Side-chain replacements in a minibinder against an antibiotic biosynthesis monooxygenase

The starting design is a helical minibinder of 88 residues that rests its first and third helices against an antibiotic biosynthesis monooxygenase from Pseudomonadota. Every structure and every effect on binding described here is predicted by computation, not measured.

Target sequence: MSRVAVPEDCVVVAFVSQRADEDPAYERMARRMLELAQEQPGFLAVESVRGADGLGITLSYWVDQASAAAWGTHPEHREAQRLGHERWYRWHDIRVMRLLSSRSGAGVTPPEPPPGPA

Starting binder sequence: DAAAIAAAEREAEREMRLFMRIIERVYRAIKAGASPEEKRRLRRELTRRYRRLIRAHRELYRLSGDPNVLAFIAQFKRIYRRAMRGLQ

In silico complex, binder last:
């Protein structure tokens, strides 16, 4: 996943969730929601991970609060949230934040990995 | 050299802030029902900011060789294209 550029003072929506069981239907819906979000007015970026234990964190970045709110009320998104509540998440939290500052650091730059062994 | 890279980083950061401010103005104007004349003005201004943004990041890439800068350029292009579609 590529590193993203995000401006100070943008709005960050953190969606923290614990998925119950693996479900291919969830993966299809989640992919659709990420695709749809990227087309929304004011969308800047998204970063998402889910661990093997089912804990997931998605950060989406929006130019302002109105843009984030419009996505939150989008009909397809609301339906996906309803299904999540009914079928896929043991729990979830939504946190809306304003990015106060951002700092980047140089990390180790590993060599490109060799092709994996067969 | 390190001083040249640091200066290019500051310029790229400045242009990113300016670009994001015009993006915010664009979506605010679209929501407010901007007139065709206002949309034309915003398209010109957005394109001017976009070109400066990309130039600053290309210079940063030239000096630093940092592949993340290429990913940022791709991200900015997608943001620019989406905003331009909204101004049609």
């Amino acid at each position: 996943m590529s590193r993203v550029a995000v401006p100070e003072d943008c709005v960050v929506v953190a969606f923290v969730s614990q998925r119950a069981d693996e479900d291919p239907a969830y993966e299809r819906m989640a992919r659709r929601m990420l695709e749809l979000a990227q087309e929304q007015p004011g969308f800047l970026a998204v970063e998402s991970v889910r661990g093997a234990d089912g804990l997931g964190i998605t950060l989406s970045y929006w130019v302002d609060q109105a843009s984030a709110a419009a996505w939150g009320t989008h009909p397809e998104h609301r339906e996906a949230q309803r299904l999540g509540h009914e079928r896929w998440y043991r729990w979830h939290d939504i946190r809306v934040m304003r990015l106060l500052s951002s700092r980047s650091g140089a990390g180790v730059t590993p060599p490109e990995p060799p092709p994996g062994p067969a | 050299d390190a001083a040249a890279i640091a200066a290019a980083e500051r310029e790229a950061e400045r242009e990113m802030r300016l670009f994001m401010r015009i993006i915010e103005r664009v979506y605010r104007a679209i929501k407010a029902g901007a007139s065709p004349e206002e949309k034309r003005r915003l398209r010109r201004e957005l394109t001017r900011r976009y070109r400066r943004l990309i130039r600053a990041h290309r210079e940063l890439y030239r000096l630093s060789g940092d592949p993340n800068v290429l990913a940022f350029i791709a991200q900015f292009k997608r943001i620019y294209r989406r905003a331009m579609r909204g101004l049609q």

On the binder's first helix, Met20 meets target Pro7 and Leu44, Ile23 and Glu24 meet target Val63, and Tyr27 lies against target Pro41 and Gly42. On the third helix, Asn68, Phe72 and Phe76 line the target's Arg3 to Ala5 stretch, and Ile79 touches target Leu44. Binder Gln75 and Arg82 form hydrogen bonds to the target's backbone. Each mutant is made from and compared with the template, the best design so far, which at first is the starting design.

1. What happens with arginine in place of Tyr27? Prediction: Affinity decreases sharply. The tyrosine ring lies against the target's Pro41 and Gly42, whereas the mutant has no reliable placement on the target. A flexible, charged side chain is probably a poor substitute for a flat ring on this loop.

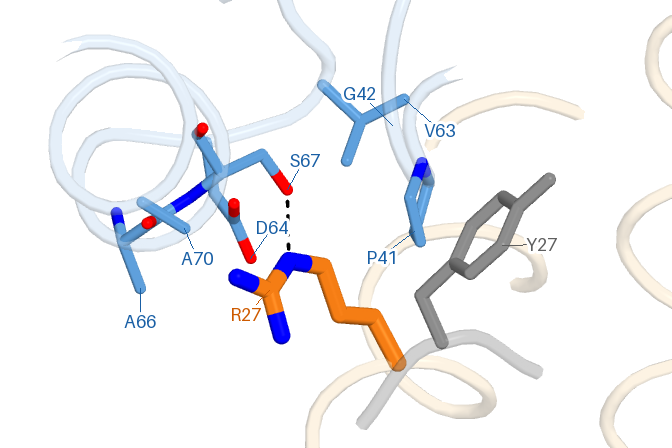
Arginine (orange) in place of binder Tyr27 (gray), with target residues including Pro41, Gly42 and Val63 in blue. Throughout, dashed lines are the polar contacts of just the one model drawn; the text goes by what most predictions agree on, which may be fewer bonds.

2. What about proline in place of Glu24 and serine in place of Phe76? Prediction: Computed affinity decreases. The original residues touch target Val63 and Ala5, respectively, and the mutant's bound position is uncertain. Proline may distort the first helix, and serine gives up a large nonpolar surface, so either could be responsible.

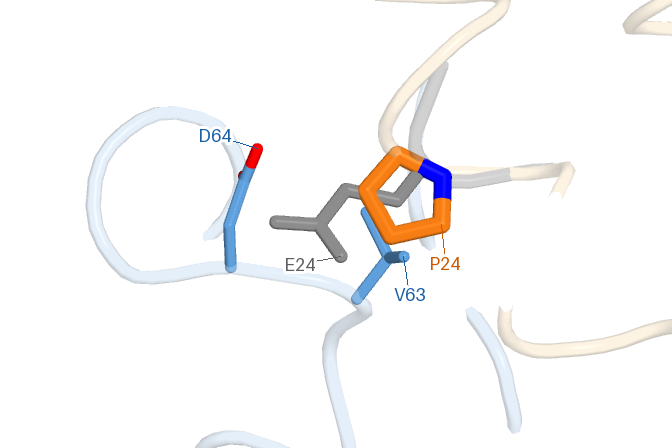
Proline in place of binder Glu24, with target Val63 and Asp64.

3. How does the binder fare with phenylalanine in place of Met20 and aspartate in place of Asn68? Prediction: Modelled affinity increases, and this mutant becomes the template. Phe20 keeps methionine's contacts with target Pro7 and Leu44 and adds Val6, while Asp68 forms a salt bridge with target Arg3. Elsewhere, binder Tyr27 reaches target Val63, binder Lys31 reaches target Ala66, and binder Glu13 and Glu24 no longer crowd the target's acidic Glu8 and Asp64. Broader nonpolar contact and better charge pairing may both contribute.

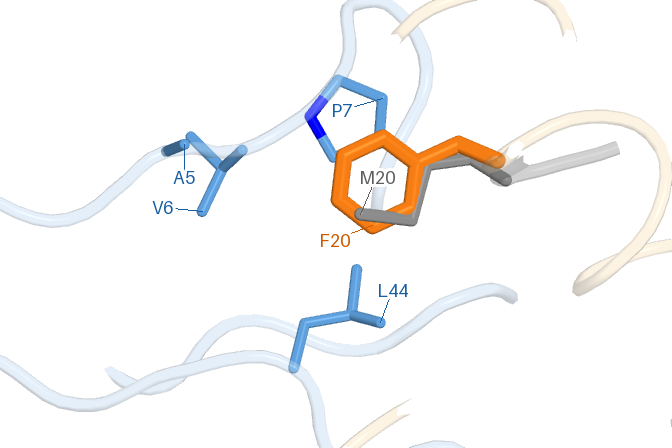
Phenylalanine in place of binder Met20, with target Ala5, Val6, Pro7 and Leu44.

4. What does phenylalanine in place of Glu24 do? Prediction: It increases predicted affinity and is carried into the template. Glutamate touches only target Val63, but the ring also reaches Pro7 and Cys10, a nonpolar patch that likely suits it better than a charge. The gain comes even though binder Phe20 loses touch with target Val6 and Leu44, and binder Lys31 with target Ala66.

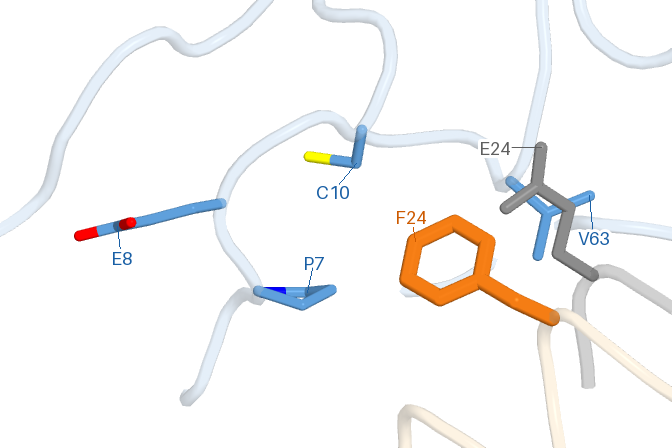
Phenylalanine in place of binder Glu24, with target Pro7, Glu8, Cys10 and Val63.

5. And isoleucine in place of Gln75? Prediction: There is a large decrease in expected affinity. Glutamine sits against target Val4 and Ala5 and hydrogen-bonds to the backbone of target Ala5 and Leu44. An isoleucine side chain cannot make these bonds, which may be why no dependable bound arrangement emerges.

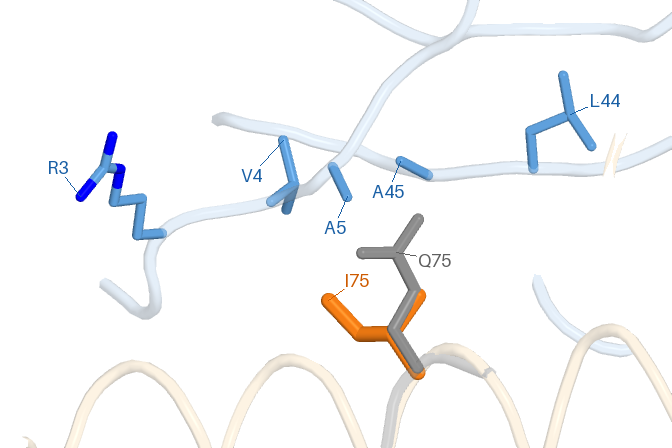
Isoleucine in place of binder Gln75, overlaid on the template's pose, with target residues including Val4, Ala5 and Leu44.

6. What follows from glutamine in place of Met16 and valine in place of Arg82? Prediction: Computed affinity increases, and both replacements enter the template. Position 16 only grazes target Ala5 with either residue. Valine keeps contact with target Glu39 but gives up arginine's hydrogen bonds to the backbone of target Gln38 and Phe43. Meanwhile, binder Arg81 gains a salt bridge to target Glu39, binder Arg78 meets target Gln38, and binder Phe20 regains target Leu44. The smaller side chain may make room for neighbouring arginines, though neither replacement is tested alone.

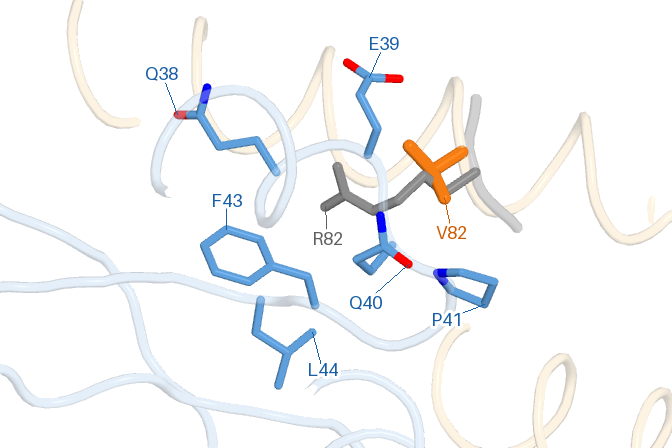
Valine in place of binder Arg82, with target residues including Gln38, Glu39 and Phe43.

7. How about leucine in place of Phe20 and methionine in place of Arg85? Prediction: The pair decreases modelled affinity. Phenylalanine spans target Ala5, Pro7 and Leu44, while leucine reaches only Pro7. Arginine makes a salt bridge and a backbone hydrogen bond with target Glu39, while methionine finds no lasting partner. Either loss could account for the result.

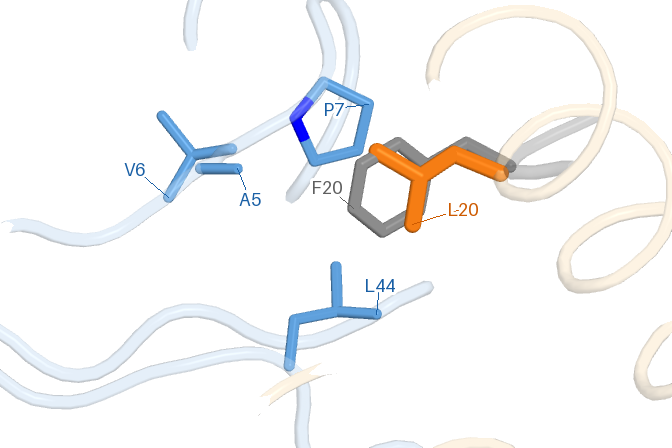
Leucine in place of binder Phe20, with target Ala5, Val6, Pro7 and Leu44.

8. What comes of isoleucine in place of Tyr27 and tyrosine in place of Gly65? Prediction: Affinity is expected to decrease. Isoleucine still touches target Gly42 and Val63, but lacks tyrosine's contact with Pro41 and its hydrogen bond to the Gly42 backbone. Binder Phe20 picks up target Val6. Position 65, in a binder loop, holds no target contact either way, so the loss of Tyr27 is the likelier cause, although the loop may also miss its glycine.

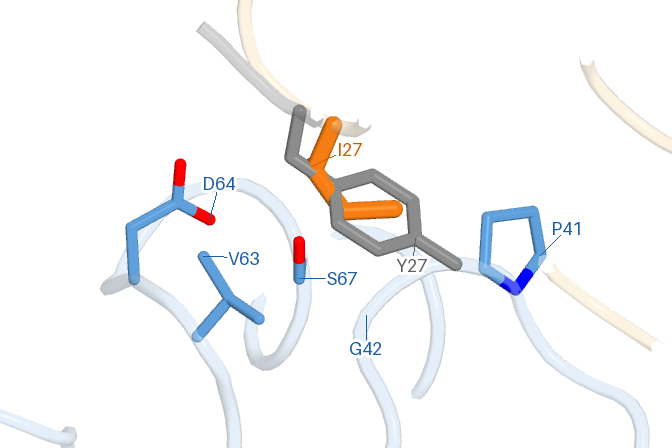
Isoleucine in place of binder Tyr27, with target residues including Pro41, Gly42 and Val63.

9. What happens with valine in place of Tyr61? Prediction: Computed affinity stays about the same, and the template is kept. The position is on the second helix, where neither side chain engages the target consistently.

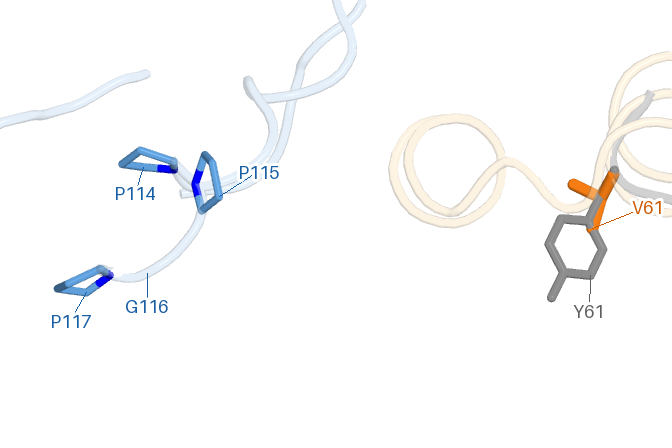
Valine in place of binder Tyr61, with the target's Pro114 to Pro117.

10. What about methionine in place of Ile23 and lysine in place of Gln75? Prediction: Modelled affinity decreases steeply. Position 23 only brushes target Leu44 and Val63 before and after. Lysine loses glutamine's hydrogen bonds to the target backbone and merely skims target Val46. Binder Asp68 also parts from target Arg3, although binder Phe20 gains target Val6. Together with mutant 5, this suggests that the site needs glutamine's amide, which can both donate and accept hydrogen bonds.

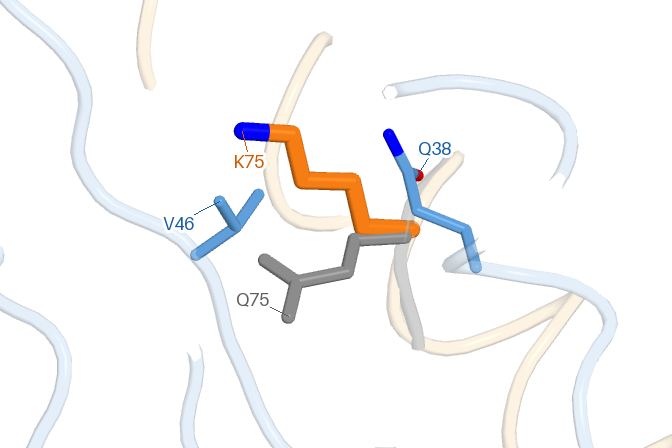
Lysine in place of binder Gln75, with the template overlaid on the mutant's pose and target Gln38 and Val46 drawn.

11. What does isoleucine in place of Phe72 do? Prediction: It leaves expected affinity much as it is, and Phe72 stays in the template. Isoleucine holds on to target Arg3 and Val4 but not Ala5. Binder Asp68 loses its salt bridge, while binder Phe20 gains target Val6. A smaller nonpolar side chain seems adequate here, and that salt bridge may be dispensable.

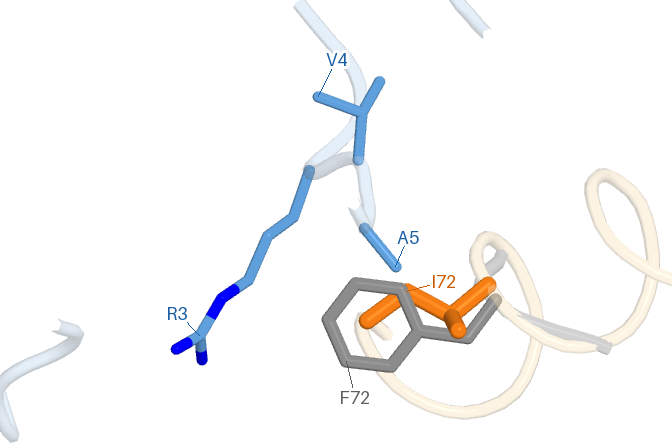
Isoleucine in place of binder Phe72, with target Arg3, Val4 and Ala5.

12. And tryptophan in place of Tyr61? Prediction: Modelled affinity is essentially unchanged, so the template stands. The larger ring, like tyrosine, makes no persistent contact with the target.

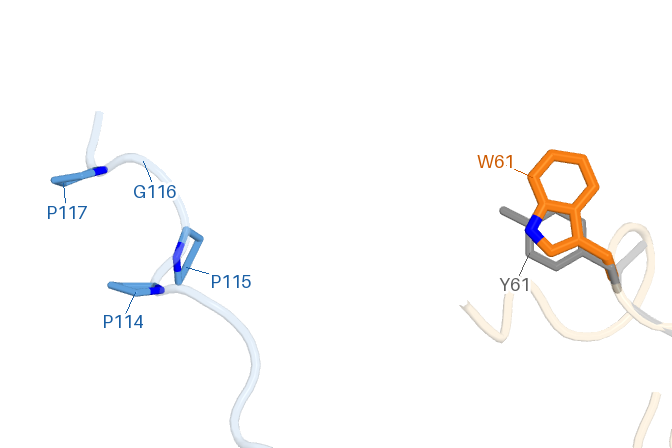
Tryptophan in place of binder Tyr61, with the target's Pro114 to Pro117.

13. How does the binder fare with aspartate in place of Ala71? Prediction: Computed affinity holds roughly level, and the replacement is not kept. From the third helix, alanine grazes target Ser2 and Arg3. Aspartate makes firmer contact with Ser2 but no salt bridge with Arg3, and apparently adds little at this edge of the interface.

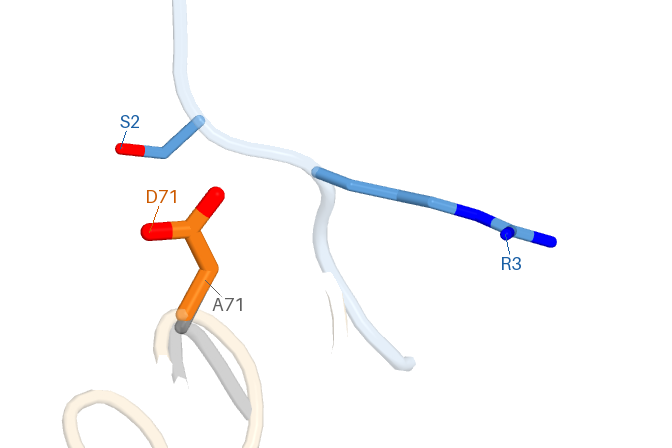
Aspartate in place of binder Ala71, with target Ser2 and Arg3.

14. What follows from methionine in place of Gln16 and aspartate in place of Val82? Prediction: Expected affinity decreases greatly. Position 16 still hardly reaches target Ala5. Aspartate trades valine's contact with target Glu39 for Pro41 and a hydrogen bond to the Gly42 backbone. Binder Phe20, Tyr27 and Arg78 lose their respective contacts with target Leu44, Pro41 and Gln38. A negative charge near Glu39 may push the interface out of position, though a part for Met16 cannot be excluded.

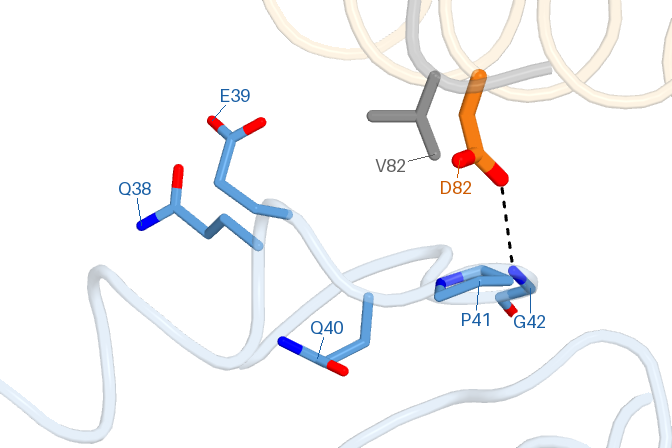
Aspartate in place of binder Val82, with the target's Gln38 to Gly42.

15. How about alanine in place of Pro67 and lysine in place of Ala74? Prediction: There is no appreciable change in modelled affinity, and neither replacement is carried forward. Both positions are on the third helix, but neither keeps hold of the target before or after.

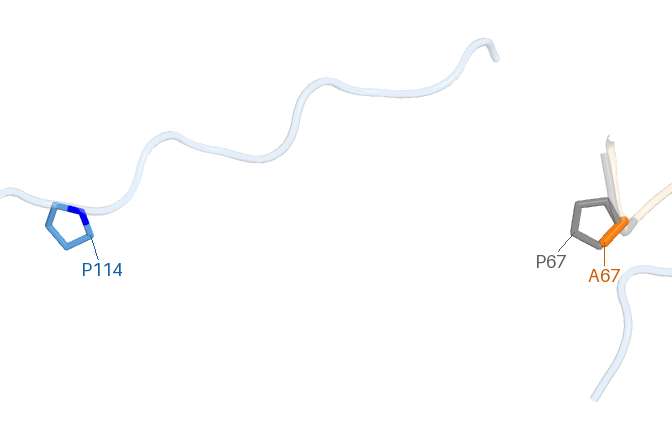
Alanine in place of binder Pro67, with target Pro114.

16. What comes of isoleucine in place of Tyr61? Prediction: Computed affinity is about level with that of the template, which remains in place. Like tyrosine, valine and tryptophan, isoleucine has no regular partner on the target, which probably explains the position's tolerance.

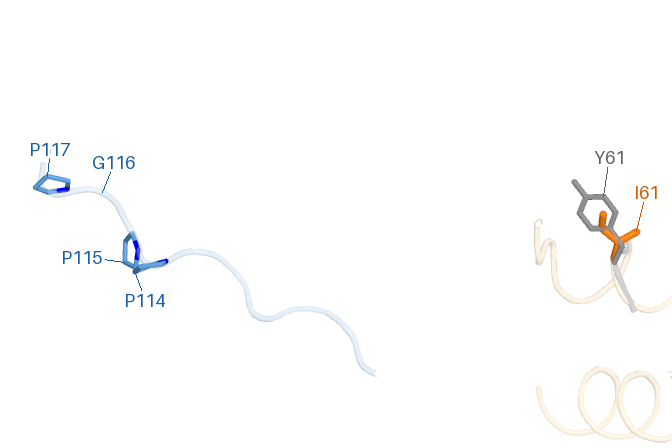
Isoleucine in place of binder Tyr61, with the target's Pro114 to Pro117.

17. What happens with leucine in place of Phe72 and proline in place of Val82? Prediction: Together they sharply decrease expected affinity. Leucine keeps target Val4 and Ala5 and exchanges Arg3 for Met1. Proline still touches target Glu39, and binder Gln16 settles against target Ala5. These modest shifts do not explain so large a loss. Since position 72 tolerates isoleucine, strain from proline in the third helix is a plausible cause.

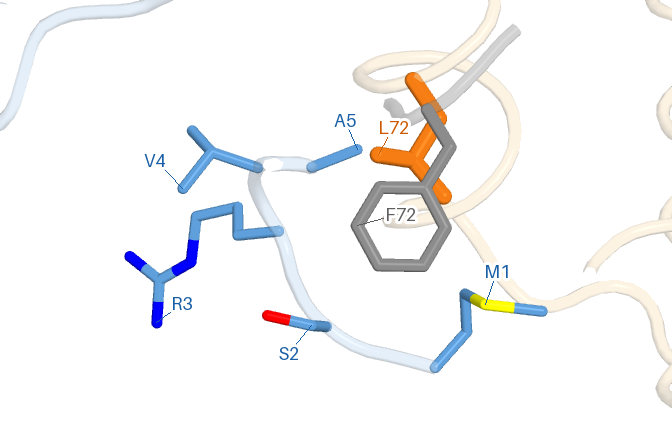
Leucine in place of binder Phe72, with the target's Met1 to Ala5.

The best design overall is mutant 6, whose predicted affinity is far above that of the starting design and whose interface is modelled with confidence. It carries Gln16, Phe20, Phe24, Asp68 and Val82.

Final binder sequence: DAAAIAAAEREAEREQRLFFRIIFRVYRAIKAGASPEEKRRLRRELTRRYRRLIRAHRELYRLSGDPDVLAFIAQFKRIYRVAMRGLQ

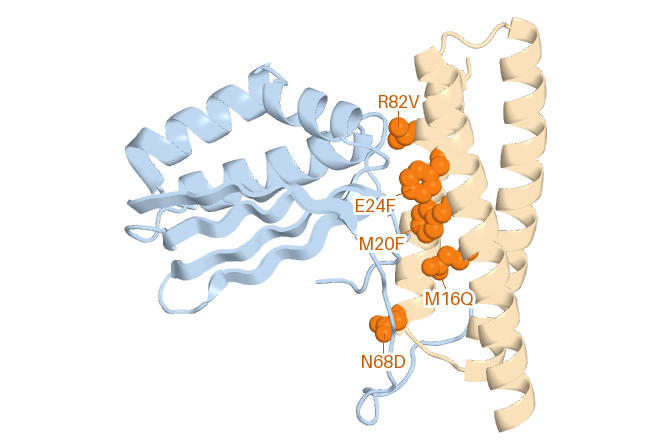
The final complex, with the target in pale blue, the binder in pale orange and the side chains that differ from the start as orange spheres.

Against this target, the predictions favor aromatic side chains along the binder's first helix. Phe20 and Phe24 cover the nonpolar surface around target Pro7, Leu44 and Val63, and Tyr27 offers both a ring and a hydrogen bond to the target's Pro41 and Gly42 loop.

On the third helix, they favor glutamine at 75 to bond with the backbone of target Ala5 and Leu44, flanked by nonpolar residues at 72, 76 and 79. Either phenylalanine or isoleucine serves at 72. Toward the ends of this helix, the favored design pairs Asp68 with target Arg3, and sets Arg78, Arg81 and Arg85 around target Gln38 and Glu39, with a small, uncharged valine at 82. Several of these preferences rest on paired replacements, and positions 78, 79 and 81 are supported by contacts alone.

The predictions argue against giving up Tyr27 or Gln75 and, less directly, against proline at 24 or 82 and an acidic side chain at 82. The replacements tried at binder positions 61, 67, 71 and 74 make little difference to predicted affinity.